The target is hepatic lectin from Dacini, possibly just one domain of it: MKQAVILIAFLAALAQHVRAVELNVSKPVEGEDVLAKKIESRINGRIAPVDGERFIVSLSRMNWFAAYGFCSQQNAKLLSLELGKDDIKKQQFTDFINLYHIQIRNYWLSGNRLEDDITFRWGLGGLPLSYTDWAKNEPDNFGGQQRCMRLYTDMTWDDDGCVSINYAACQKY

The starting antibody Fv, with each chain numbered sequentially: VH: EVQLVESGGGLIQPGGSLRLSCVVSGFTVSDYGMSWIRQAPGKGLEWVSVIIFKDLTSYADSVKGRFTISRDSSQNTLYLQMNSLRAEDTAVYYCARLHKGRDAWGQGTLVTVSS VL: DIQMTQSPSPLSASVGDRVTITCQASQDINNDLNWYQQKPGKAPKLLIHDSTTLEAGVPSRFSGSGSGTDFTFTISSLQPEDIATYYCQQDDEGPYTFGGGTKVEIK

Here is the predicted structure of the unmutated complex.
């Protein structure tokens, strides 16, 4: 009885994964397809991400370290906006969010100052920021522990505690 | 100096349409997320809609499908197109830049929907 | 949508009293909570953003605390000019919902 239920759930998850791969470039219909992905991901312990042409975003919130690992598992990396407000990926990411009708949310960026507590860098061991798009009065290091960077709901940058929970934004190679 | 000035409110019958305008000075309307917030007489604040970078929009469920937020950078103006108006849409409508450290609100414009 | 539940409402207190208003979110919103003051006939004014950070020019008797789902706004010593309605608002995820408001009156 229980093994049959587990097998049926596993087969349903496989079927949905195949459909998601086949439809990765198609425009989503809001509602049923998003809900179906959420149900199958709960069986696997996570809600399945939205996988587009250039970007992948999670539909579950997580801390920065989990987001870093999440993007790696998707054969991608956390979003970096190396050219600041003029980075073409800012426009491309906004277009992706609009195409898939995703709510306005906060997303982790790869930016962090984990190495020295001072210098923000893209990713682990990356180059320091050259251009910026900080929200006003950011980074403010609120609470003295804000070592990670997020894309705020207005698409500017904010520092945040690395253990806070935000959505993952991944860029494909 | 930052200034937001709403206009276009008035009395309208149920089922009618109005377009609210918010003329912005002191900043470029397309550089920030811009919101409409409403307040029914004697009631609390209700967020209505926001438009952010590259015209990504979001709406409260109560207005989705009936209201459309937009902006025109050449006139530095934010708009709210309100269609299929109902009595419960009666409120003072505020235009706002909801941006911490740079929060700015207009004085509001009254919309009354009455038979 | 994230529901914001605010209490008490209304509230009466004497000048000099400590006033406490609470706000509860229906899900974890990190510290992405703002407090607004609205005086009669005026547009709302942002007092506190990110749960605890006072806006420039806001008197130090105002403070905020909390993270996750439970947030508190405090006026350490109520003044006559603090007669207003206070709103919490989350900006963690759209739509950016407001609490129901707490009208503060002086006895």
């Amino acid at each position: 009885m229980k093994q049959a239920v587990i097998l049926i759930a596993f087969l349903a998850a496989l079927a949905q994964h195949v459909r998601a791969v086949e439809l990765n470039v198609s425009k989503p219909v809001e509602g049923e397809d998003v809900l179906a992905k959420k149900i199958e991901s709960r069986i696997n312990g996570r809600i399945a991400p939205v996988d587009g042409e250039r970007f992948i975003v999670s539909l579950s919130r997580m801390n920065w370290f989990a987001a870093y690992g999440f993007c790696s598992q998707q054969n991608a990396k956390l979003l970096s906006l190396e050219l600041g407000k003029d980075d073409i990926k800012k426009q491309q990411f906004t277009d992706f969010i609009n195409l898939y009708h995703i709510q306005i949310r906060n997303y982790w960026l790869s930016g962090n100052r984990l190495e020295d507590d001072i210098t923000f860098r893209w990713g682990l061991g990356g180059l320091p920021l050259s251009y910026t798009d900080w929200a006003k009065n950011e980074p403010d290091n609120f609470g003295g522990q804000q070592r990670c960077m997020r894309l705020y709901t207005d698409m500017t940058w904010d520092d945040d505690g690395c253990v806070s929970i935000n959505y993952a934004a991944c860029q494909k190679y | 100096e930052v200034q937001l000035v709403e206009s276009g409110g008035g009395l309208i019958q149920p089922g009618g349409s109005l377009r609210l305008s918010c003329v912005v000075s002191g900043f470029t309307v397309s550089d920030y997320g811009m919101s409409w917030i409403r307040q029914a007489p004697g009631k609390g604040l209700e967020w209505v809609s926001v438009i952010i970078f590259k015209d990504l929009t979001s709406y409260a469920d109560s207005v989705k499908g009936r209201f459309t937020i937009s902006r025109d950078s050449s006139q530095n103006t934010l708009y709210l197109q309100m269609n299929s108006l109902r009595a419960e849409d009666t409120a003072v409508y505020y235009c706002a830049r909801l941006h911490k450290g740079r929060d700015a609100w207009g004085q509001g414009t009254l919309v009354t929907v009455s038979s | 949508d994230i529901q914001m539940t605010q209490s008490p409402s209304p509230l009466s207190a004497s000048v000099g009293d400590r006033v406490t208003i609470t706000c509860q979110a229906s899900q974890d919103i990190n510290n992405d909570l703002n407090w607004y003051q609205q005086k009669p006939g005026k547009a709302p004014k942002l007092l506190i953003h990110d749960s605890t950070t006072l806006e420039a020019g806001v008197p130090s008797r105002f403070s905020g605390s909390g993270s996750g789902t439970d947030f508190t706004f405090t006026i350490s010593s109520l003044q006559p000019e603090d007669i207003a309605t206070y709103y919490c608002q989350q900006d963690d995820e759209g739509p950016y919902t407001f609490g129901g408001g707490t009208k503060v009156e002086i006895k």

All structures here are computed, and every effect on binding is a judgment from a prediction model's assessment of the interface, not a measurement.

What do light-chain G94S and Y96F, both in CDR-L3, do to the starting design?

Result: The design is expected to be a stronger binder and becomes the template, the running best on which later steps build. Ser94 keeps glycine's backbone hydrogen bond with target Ile104 and adds bonding to that residue and Gln103. Phe96 gives up tyrosine's hydrogen bond to target Thr153 but rests against both Thr153 and Ile104. Either mutation could be responsible.

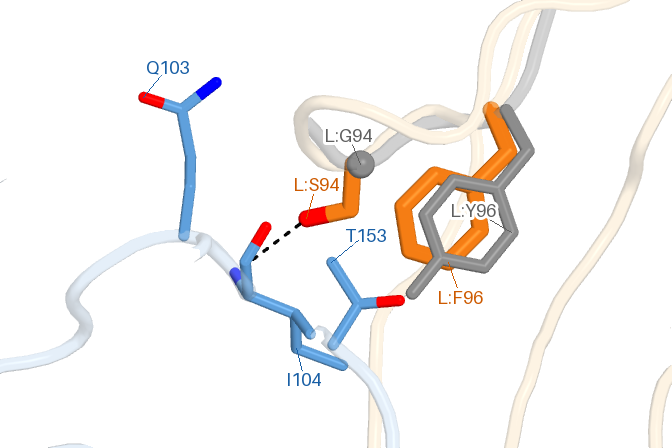
Light-chain G94S and Y96F beside target Gln103, Ile104 and Thr153, with old side chains gray, new ones orange and target residues blue. These views use one predicted model apiece and draw its polar contacts as dashes; the text goes by what most predictions agree on, which may be fewer bonds.

How do heavy-chain F53L and K54R fare in CDR-H2?

Result: Predicted binding is about the same, so the template stays. Leu53 retains phenylalanine's contacts with target Lys90, Thr94 and Met155, losing Gln91, while Arg54 leans on Gln91 as lysine did. An aromatic ring seems unnecessary here.

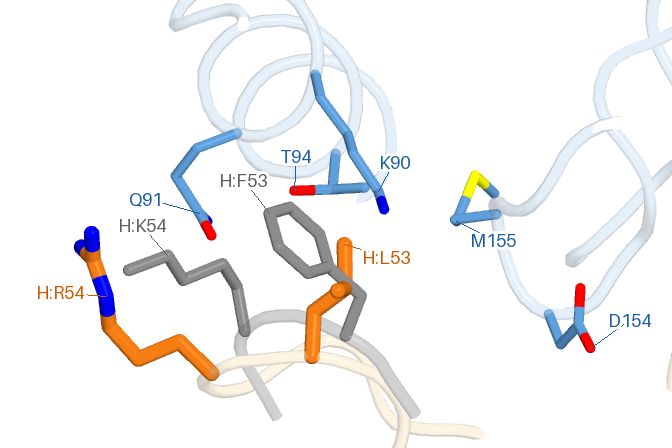
Heavy-chain F53L and K54R near target Lys90, Gln91, Thr94 and Met155.

What happens with heavy-chain I52G and L56V, in the same loop?

Result: This is a far poorer predicted binder. Ile52 lay against target Ile104 and Met155, whereas glycine makes no lasting contact. Val56 keeps target Asn98 and Ile104 but no longer reaches Thr94 or Ile97. Shrinking both side chains probably leaves this hydrophobic patch poorly covered.

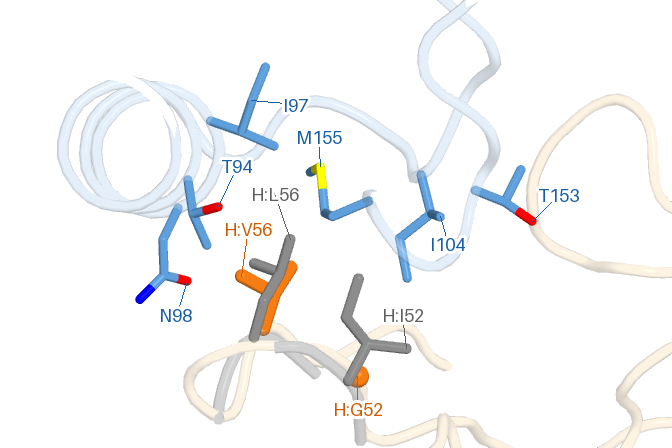
Heavy-chain I52G and L56V near target Thr94, Ile97, Ile104 and Met155.

What if heavy-chain F53I is paired with light-chain D32G, in CDR-L1?

Result: The design is level with the template by the score and is not kept. Of phenylalanine's target partners, Ile53 retains only Met155. Gly32 loses aspartate's hydrogen bond to target Asn106 and salt bridge with Arg150. New contacts elsewhere may compensate, but neither original side chain looks indispensable.

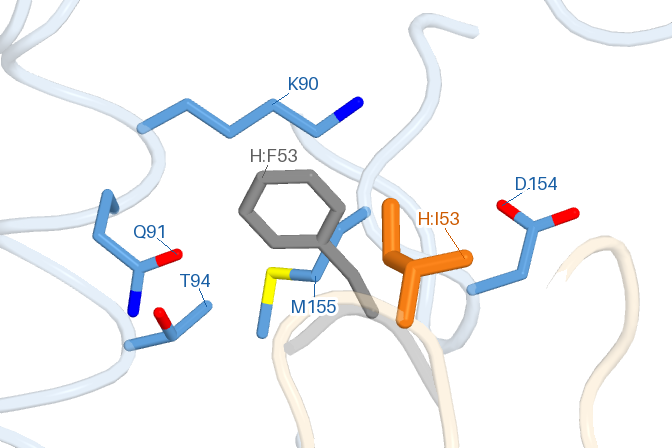
Heavy-chain F53I near target Lys90, Gln91, Thr94 and Met155.

What does heavy-chain L56G do alone?

Result: A weaker binder is expected. Leucine nestled among target Thr94, Ile97, Asn98 and Ile104, a surface that glycine only grazes, and heavy-chain Phe53 also loses target Thr94. This single mutation suggests that the leucine's bulk matters.

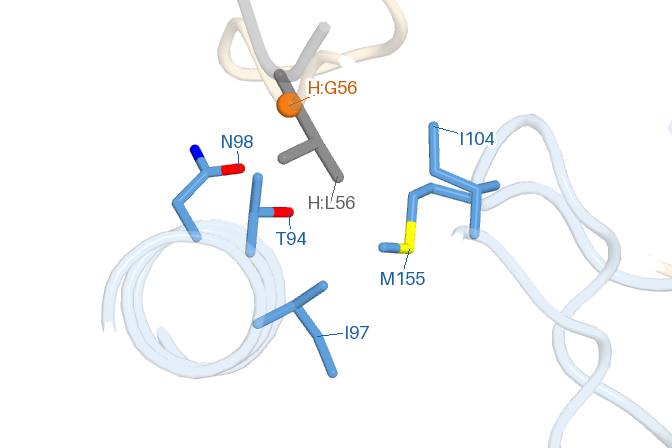
Heavy-chain L56G near target Thr94, Ile97, Asn98 and Ile104.

How does CDR-L3 respond to light-chain P95I?

Result: The mutant is inferior by the score. Proline only brushed target Gln103, and isoleucine has no stable contact. The binder shifts, and heavy-chain Leu56 and Ser58 lose target Ile97 and Ile104, respectively. Proline's rigid ring may hold the loop in shape.

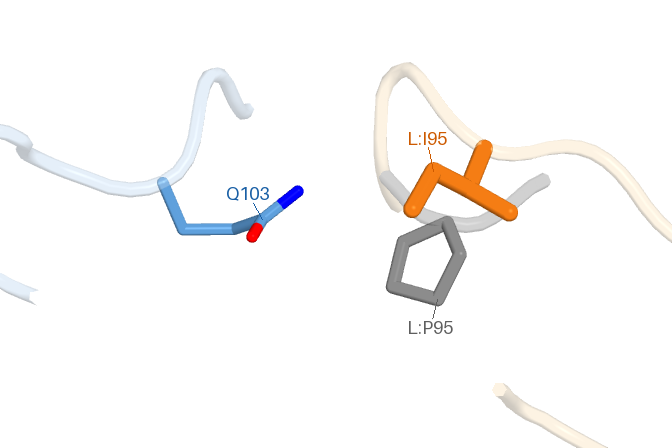
Light-chain P95I near target Gln103.

What comes of heavy-chain K54T with light-chain N30Y, in CDR-L1?

Result: The pair makes a poorer predicted binder. Thr54 keeps lysine's contact with target Gln91 and adds hydrogen bonds to Gln91 and Thr94. Tyr30 lies against target Ser164 and Ile165 but loses asparagine's hydrogen bond to the Ile165 backbone. Heavy-chain Lys100 also loses its salt bridge with target Glu138. These losses may outweigh the gains.

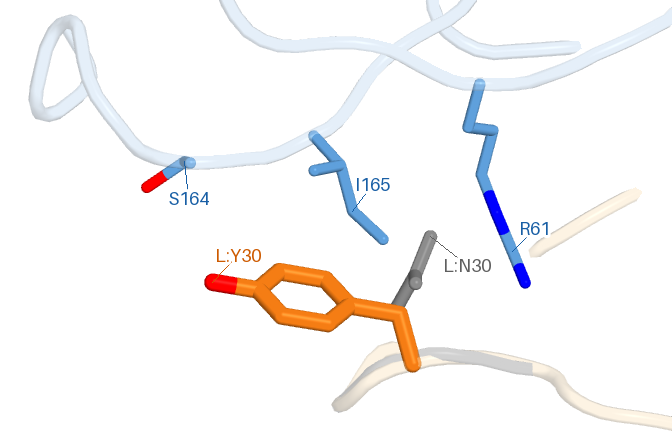
Light-chain N30Y near target Ser164 and Ile165, with the old binder laid onto the new pose.

What about light-chain N30H together with F96L?

Result: Binding is expected to be weaker. His30 touches target Arg61 and Ile165, again without asparagine's backbone bond. Leu96 keeps target Thr153 but loses Ile104, and the binder shifts position. The cost cannot be assigned to either mutation alone.

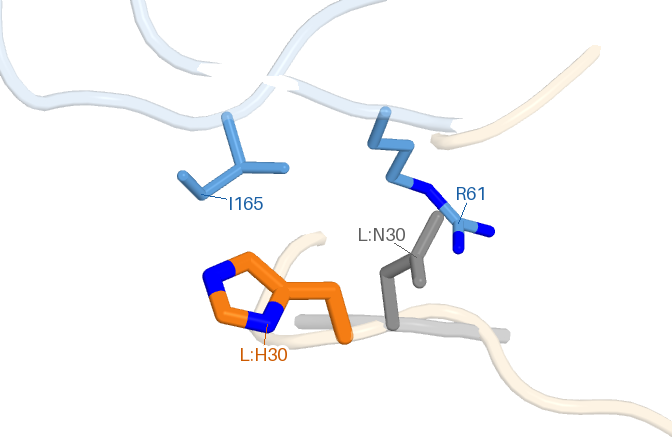
Light-chain N30H near target Arg61 and Ile165, with the old binder laid onto the new pose.

What follows from light-chain I29V in CDR-L1 and T52V in CDR-L2?

Result: The score is essentially unchanged, and the template stands. Ile29 scarcely reached target Arg61, so valine has little to lose. Val52 sits against target Phe142, as the similarly shaped threonine did.

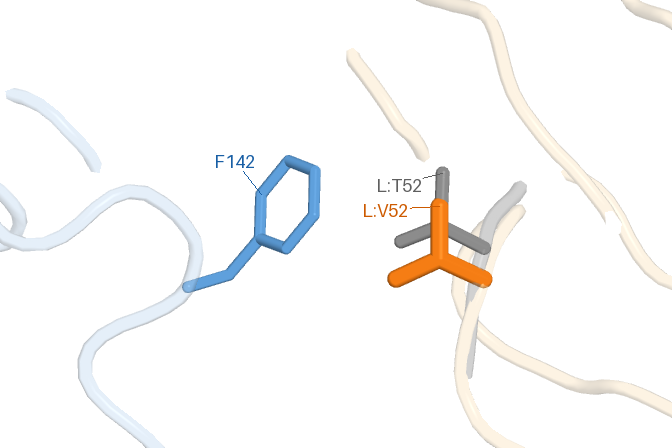
Light-chain T52V beside target Phe142.

What is the effect of heavy-chain L56N?

Result: It gives a poorer predicted binder. Asparagine, close to leucine in size, still meets target Thr94 and Asn98 but loses Ile97 and Ile104. Taken with the glycine step, this suggests that the position needs hydrophobic character as well as bulk.

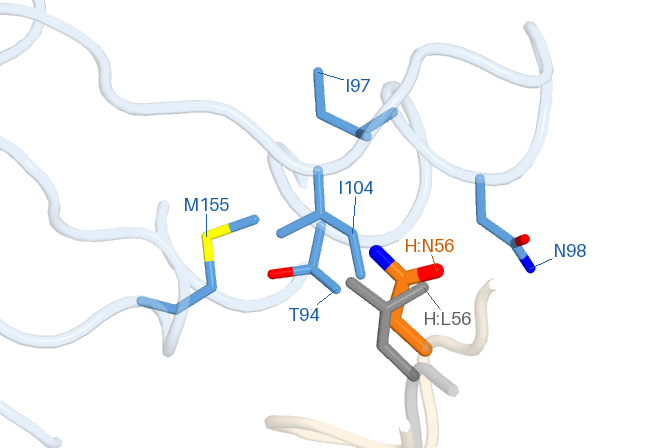
Heavy-chain L56N near target Thr94, Ile97, Asn98 and Ile104.

And light-chain T52V by itself?

Result: Expected binding is comparable, and the mutation is not kept. Contact with target Phe142 persists when a methyl replaces the hydroxyl, so that hydroxyl apparently contributes little.

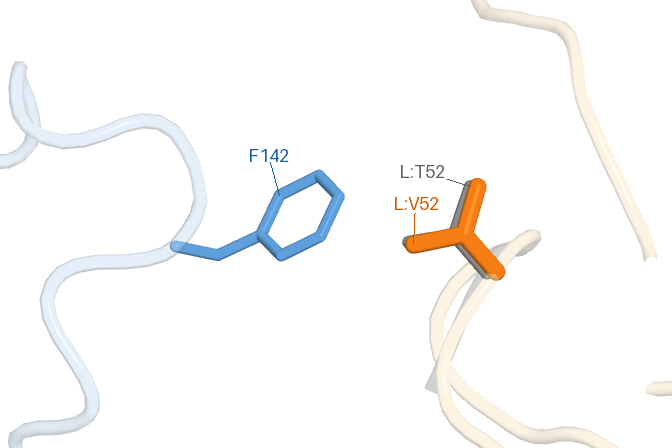
Light-chain T52V, made alone, beside target Phe142.

How do heavy-chain V50Y, in CDR-H2, and light-chain D32H combine?

Result: The design is far inferior by the score. Tyr50 presses on target Ile104, which valine hardly touched. His32 hydrogen-bonds to target Asn106, Arg150 and Asn166 but gives up the Arg150 salt bridge. That bridge was lost without net cost in the D32G step, so the contacts do not explain the drop; crowding by the larger rings is one possibility.

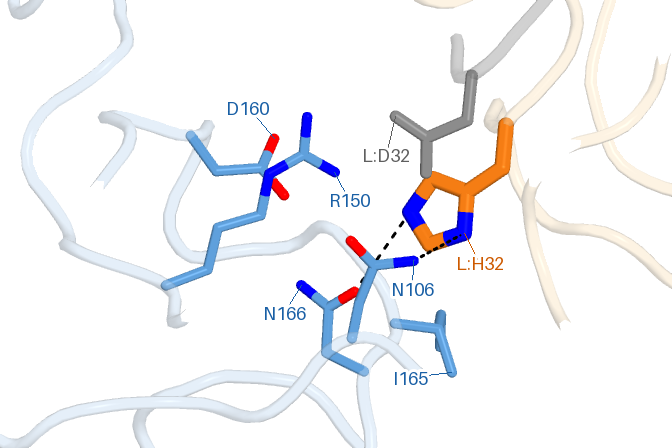
Light-chain D32H near target Asn106, Arg150 and Asn166.

Where do heavy-chain I52V and D55E, both in CDR-H2, lead?

Result: They yield a better predicted binder, which becomes the template. Val52 contacts target Asp154 in place of Ile104 and Met155, while heavy-chain Leu56 picks up Met155 and lets go of target Asn98. Glu55 bonds through its backbone to Asn98, where aspartate had no steady contact. The loop may be better seated, though neither mutation is tested separately.

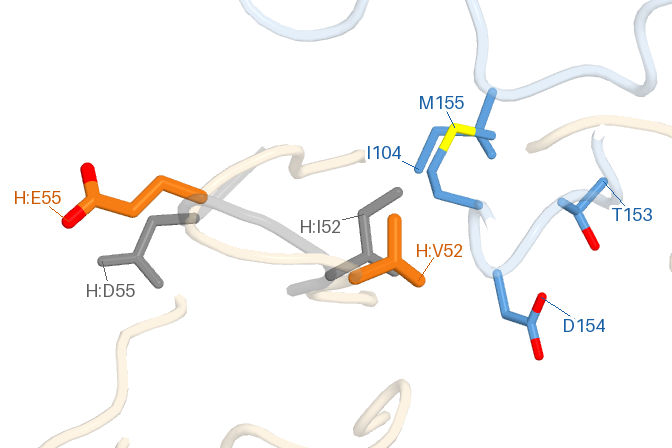
Heavy-chain I52V and D55E near target Ile104, Asp154 and Met155.

What do heavy-chain H99Q, in CDR-H3, and light-chain S94W bring?

Result: This design is expected to be a weaker binder. Gln99 meets target Lys136, whereas histidine skimmed Asp154. Trp94 lies against target Ile104 and Thr153 and keeps the backbone bond to Gln103, but serine's hydrogen bonds with Ile104 vanish. Added packing may not make up for them.

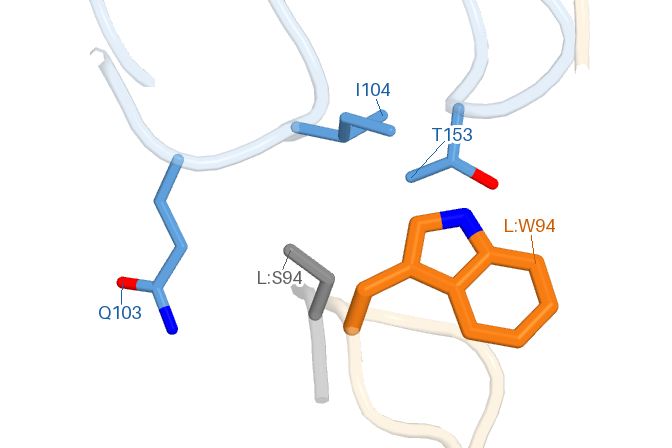
Light-chain S94W near target Gln103, Ile104 and Thr153.

What does heavy-chain L98R do in CDR-H3?

Result: The mutant is superior by the score and is the new template. Leucine had no steady target contact. The longer, polar arginine hydrogen-bonds to the side chain and backbone of target Thr153 and lies against acidic Asp154. Nearby, heavy-chain His99, Lys100 and Asp103 engage target Lys136, the last through a salt bridge, as heavy-chain Arg102 releases it. Arginine probably both reaches the target and settles its own loop.

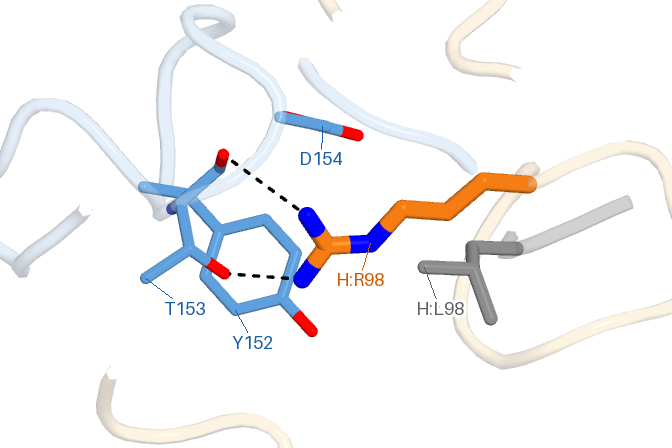
Heavy-chain L98R near target Tyr152, Thr153 and Asp154.

How do light-chain D32S and S94F perform?

Result: A much weaker binder is expected. Asp32 was bonded to target Asn106 and Arg150, and Ser94 to Gln103 and Ile104. The mutant cannot be placed reliably on the target, so its contacts are unknown. Phenylalanine may be too large at position 94, but that is an inference.

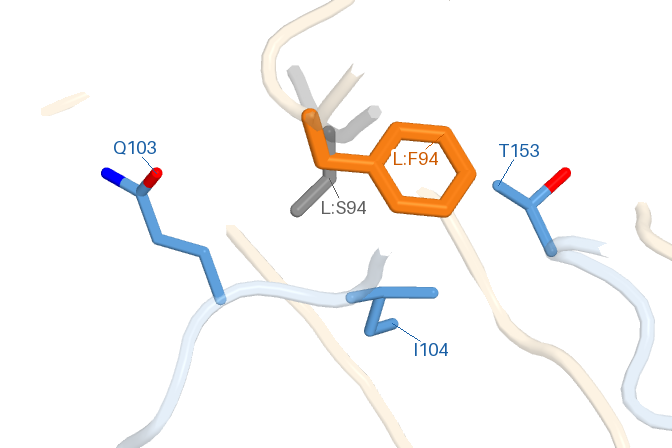
Light-chain S94F near target Gln103, Ile104 and Thr153.

What happens to CDR-L3 with light-chain E93Q and S94V?

Result: The predicted binder is far poorer. Glu93 formed a salt bridge with target Arg105 and hydrogen bonds to Gln103 and Tyr167; neutral glutamine merely grazes Arg61 and Tyr167. Val94 touches target Gln103 but loses serine's hydrogen bonds. Together the mutations appear to undo this loop's polar grip.

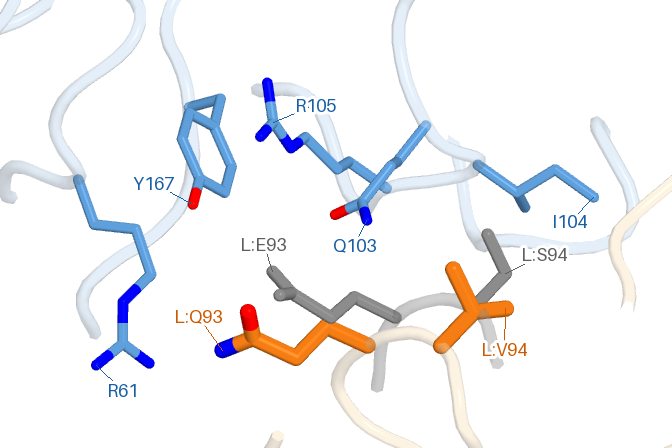
Light-chain E93Q and S94V near target Gln103, Ile104, Arg105 and Tyr167.

The best design carries light-chain G94S and Y96F with heavy-chain I52V, D55E and L98R. It is a far better predicted binder than the start, with a confidently modelled interface: VH: EVQLVESGGGLIQPGGSLRLSCVVSGFTVSDYGMSWIRQAPGKGLEWVSVIVFKELTSYADSVKGRFTISRDSSQNTLYLQMNSLRAEDTAVYYCARRHKGRDAWGQGTLVTVSS VL: DIQMTQSPSPLSASVGDRVTITCQASQDINNDLNWYQQKPGKAPKLLIHDSTTLEAGVPSRFSGSGSGTDFTFTISSLQPEDIATYYCQQDDESPFTFGGGTKVEIK

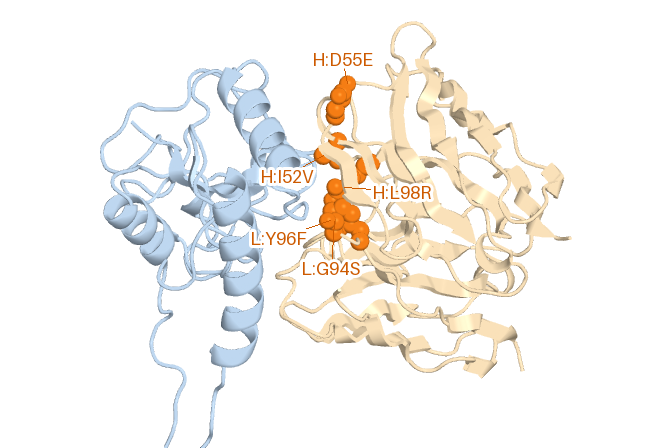
The final complex, with the target pale blue, the binder pale orange and side chains that differ from the start as orange spheres.

For this target, the predictions favor hydrophobic cover over Ile97, Ile104 and Met155, with polar contacts alongside. The clearest evidence, from single mutations, supports leucine at heavy-chain 56, arginine at heavy-chain 98 reaching target Thr153 and Asp154, and proline at light-chain 95.

Paired mutations point, less certainly, to acidic light-chain Glu93 facing target Arg105, small polar Ser94 bonding to the target's Gln103–Ile104 stretch, and Phe96 against target Ile104 and Thr153. They also favor light-chain Asn30 at the backbone of target Ile165, and heavy-chain Val52 with Glu55. Heavy-chain 53 and light-chain 52 tolerate the aliphatic replacements tried.

The predictions argue against glycine or asparagine at heavy-chain 56 and, more tentatively, against glycine at heavy-chain 52, bulky or branched residues at light-chain 94, and rings at light-chain 30 and 32 or heavy-chain 50.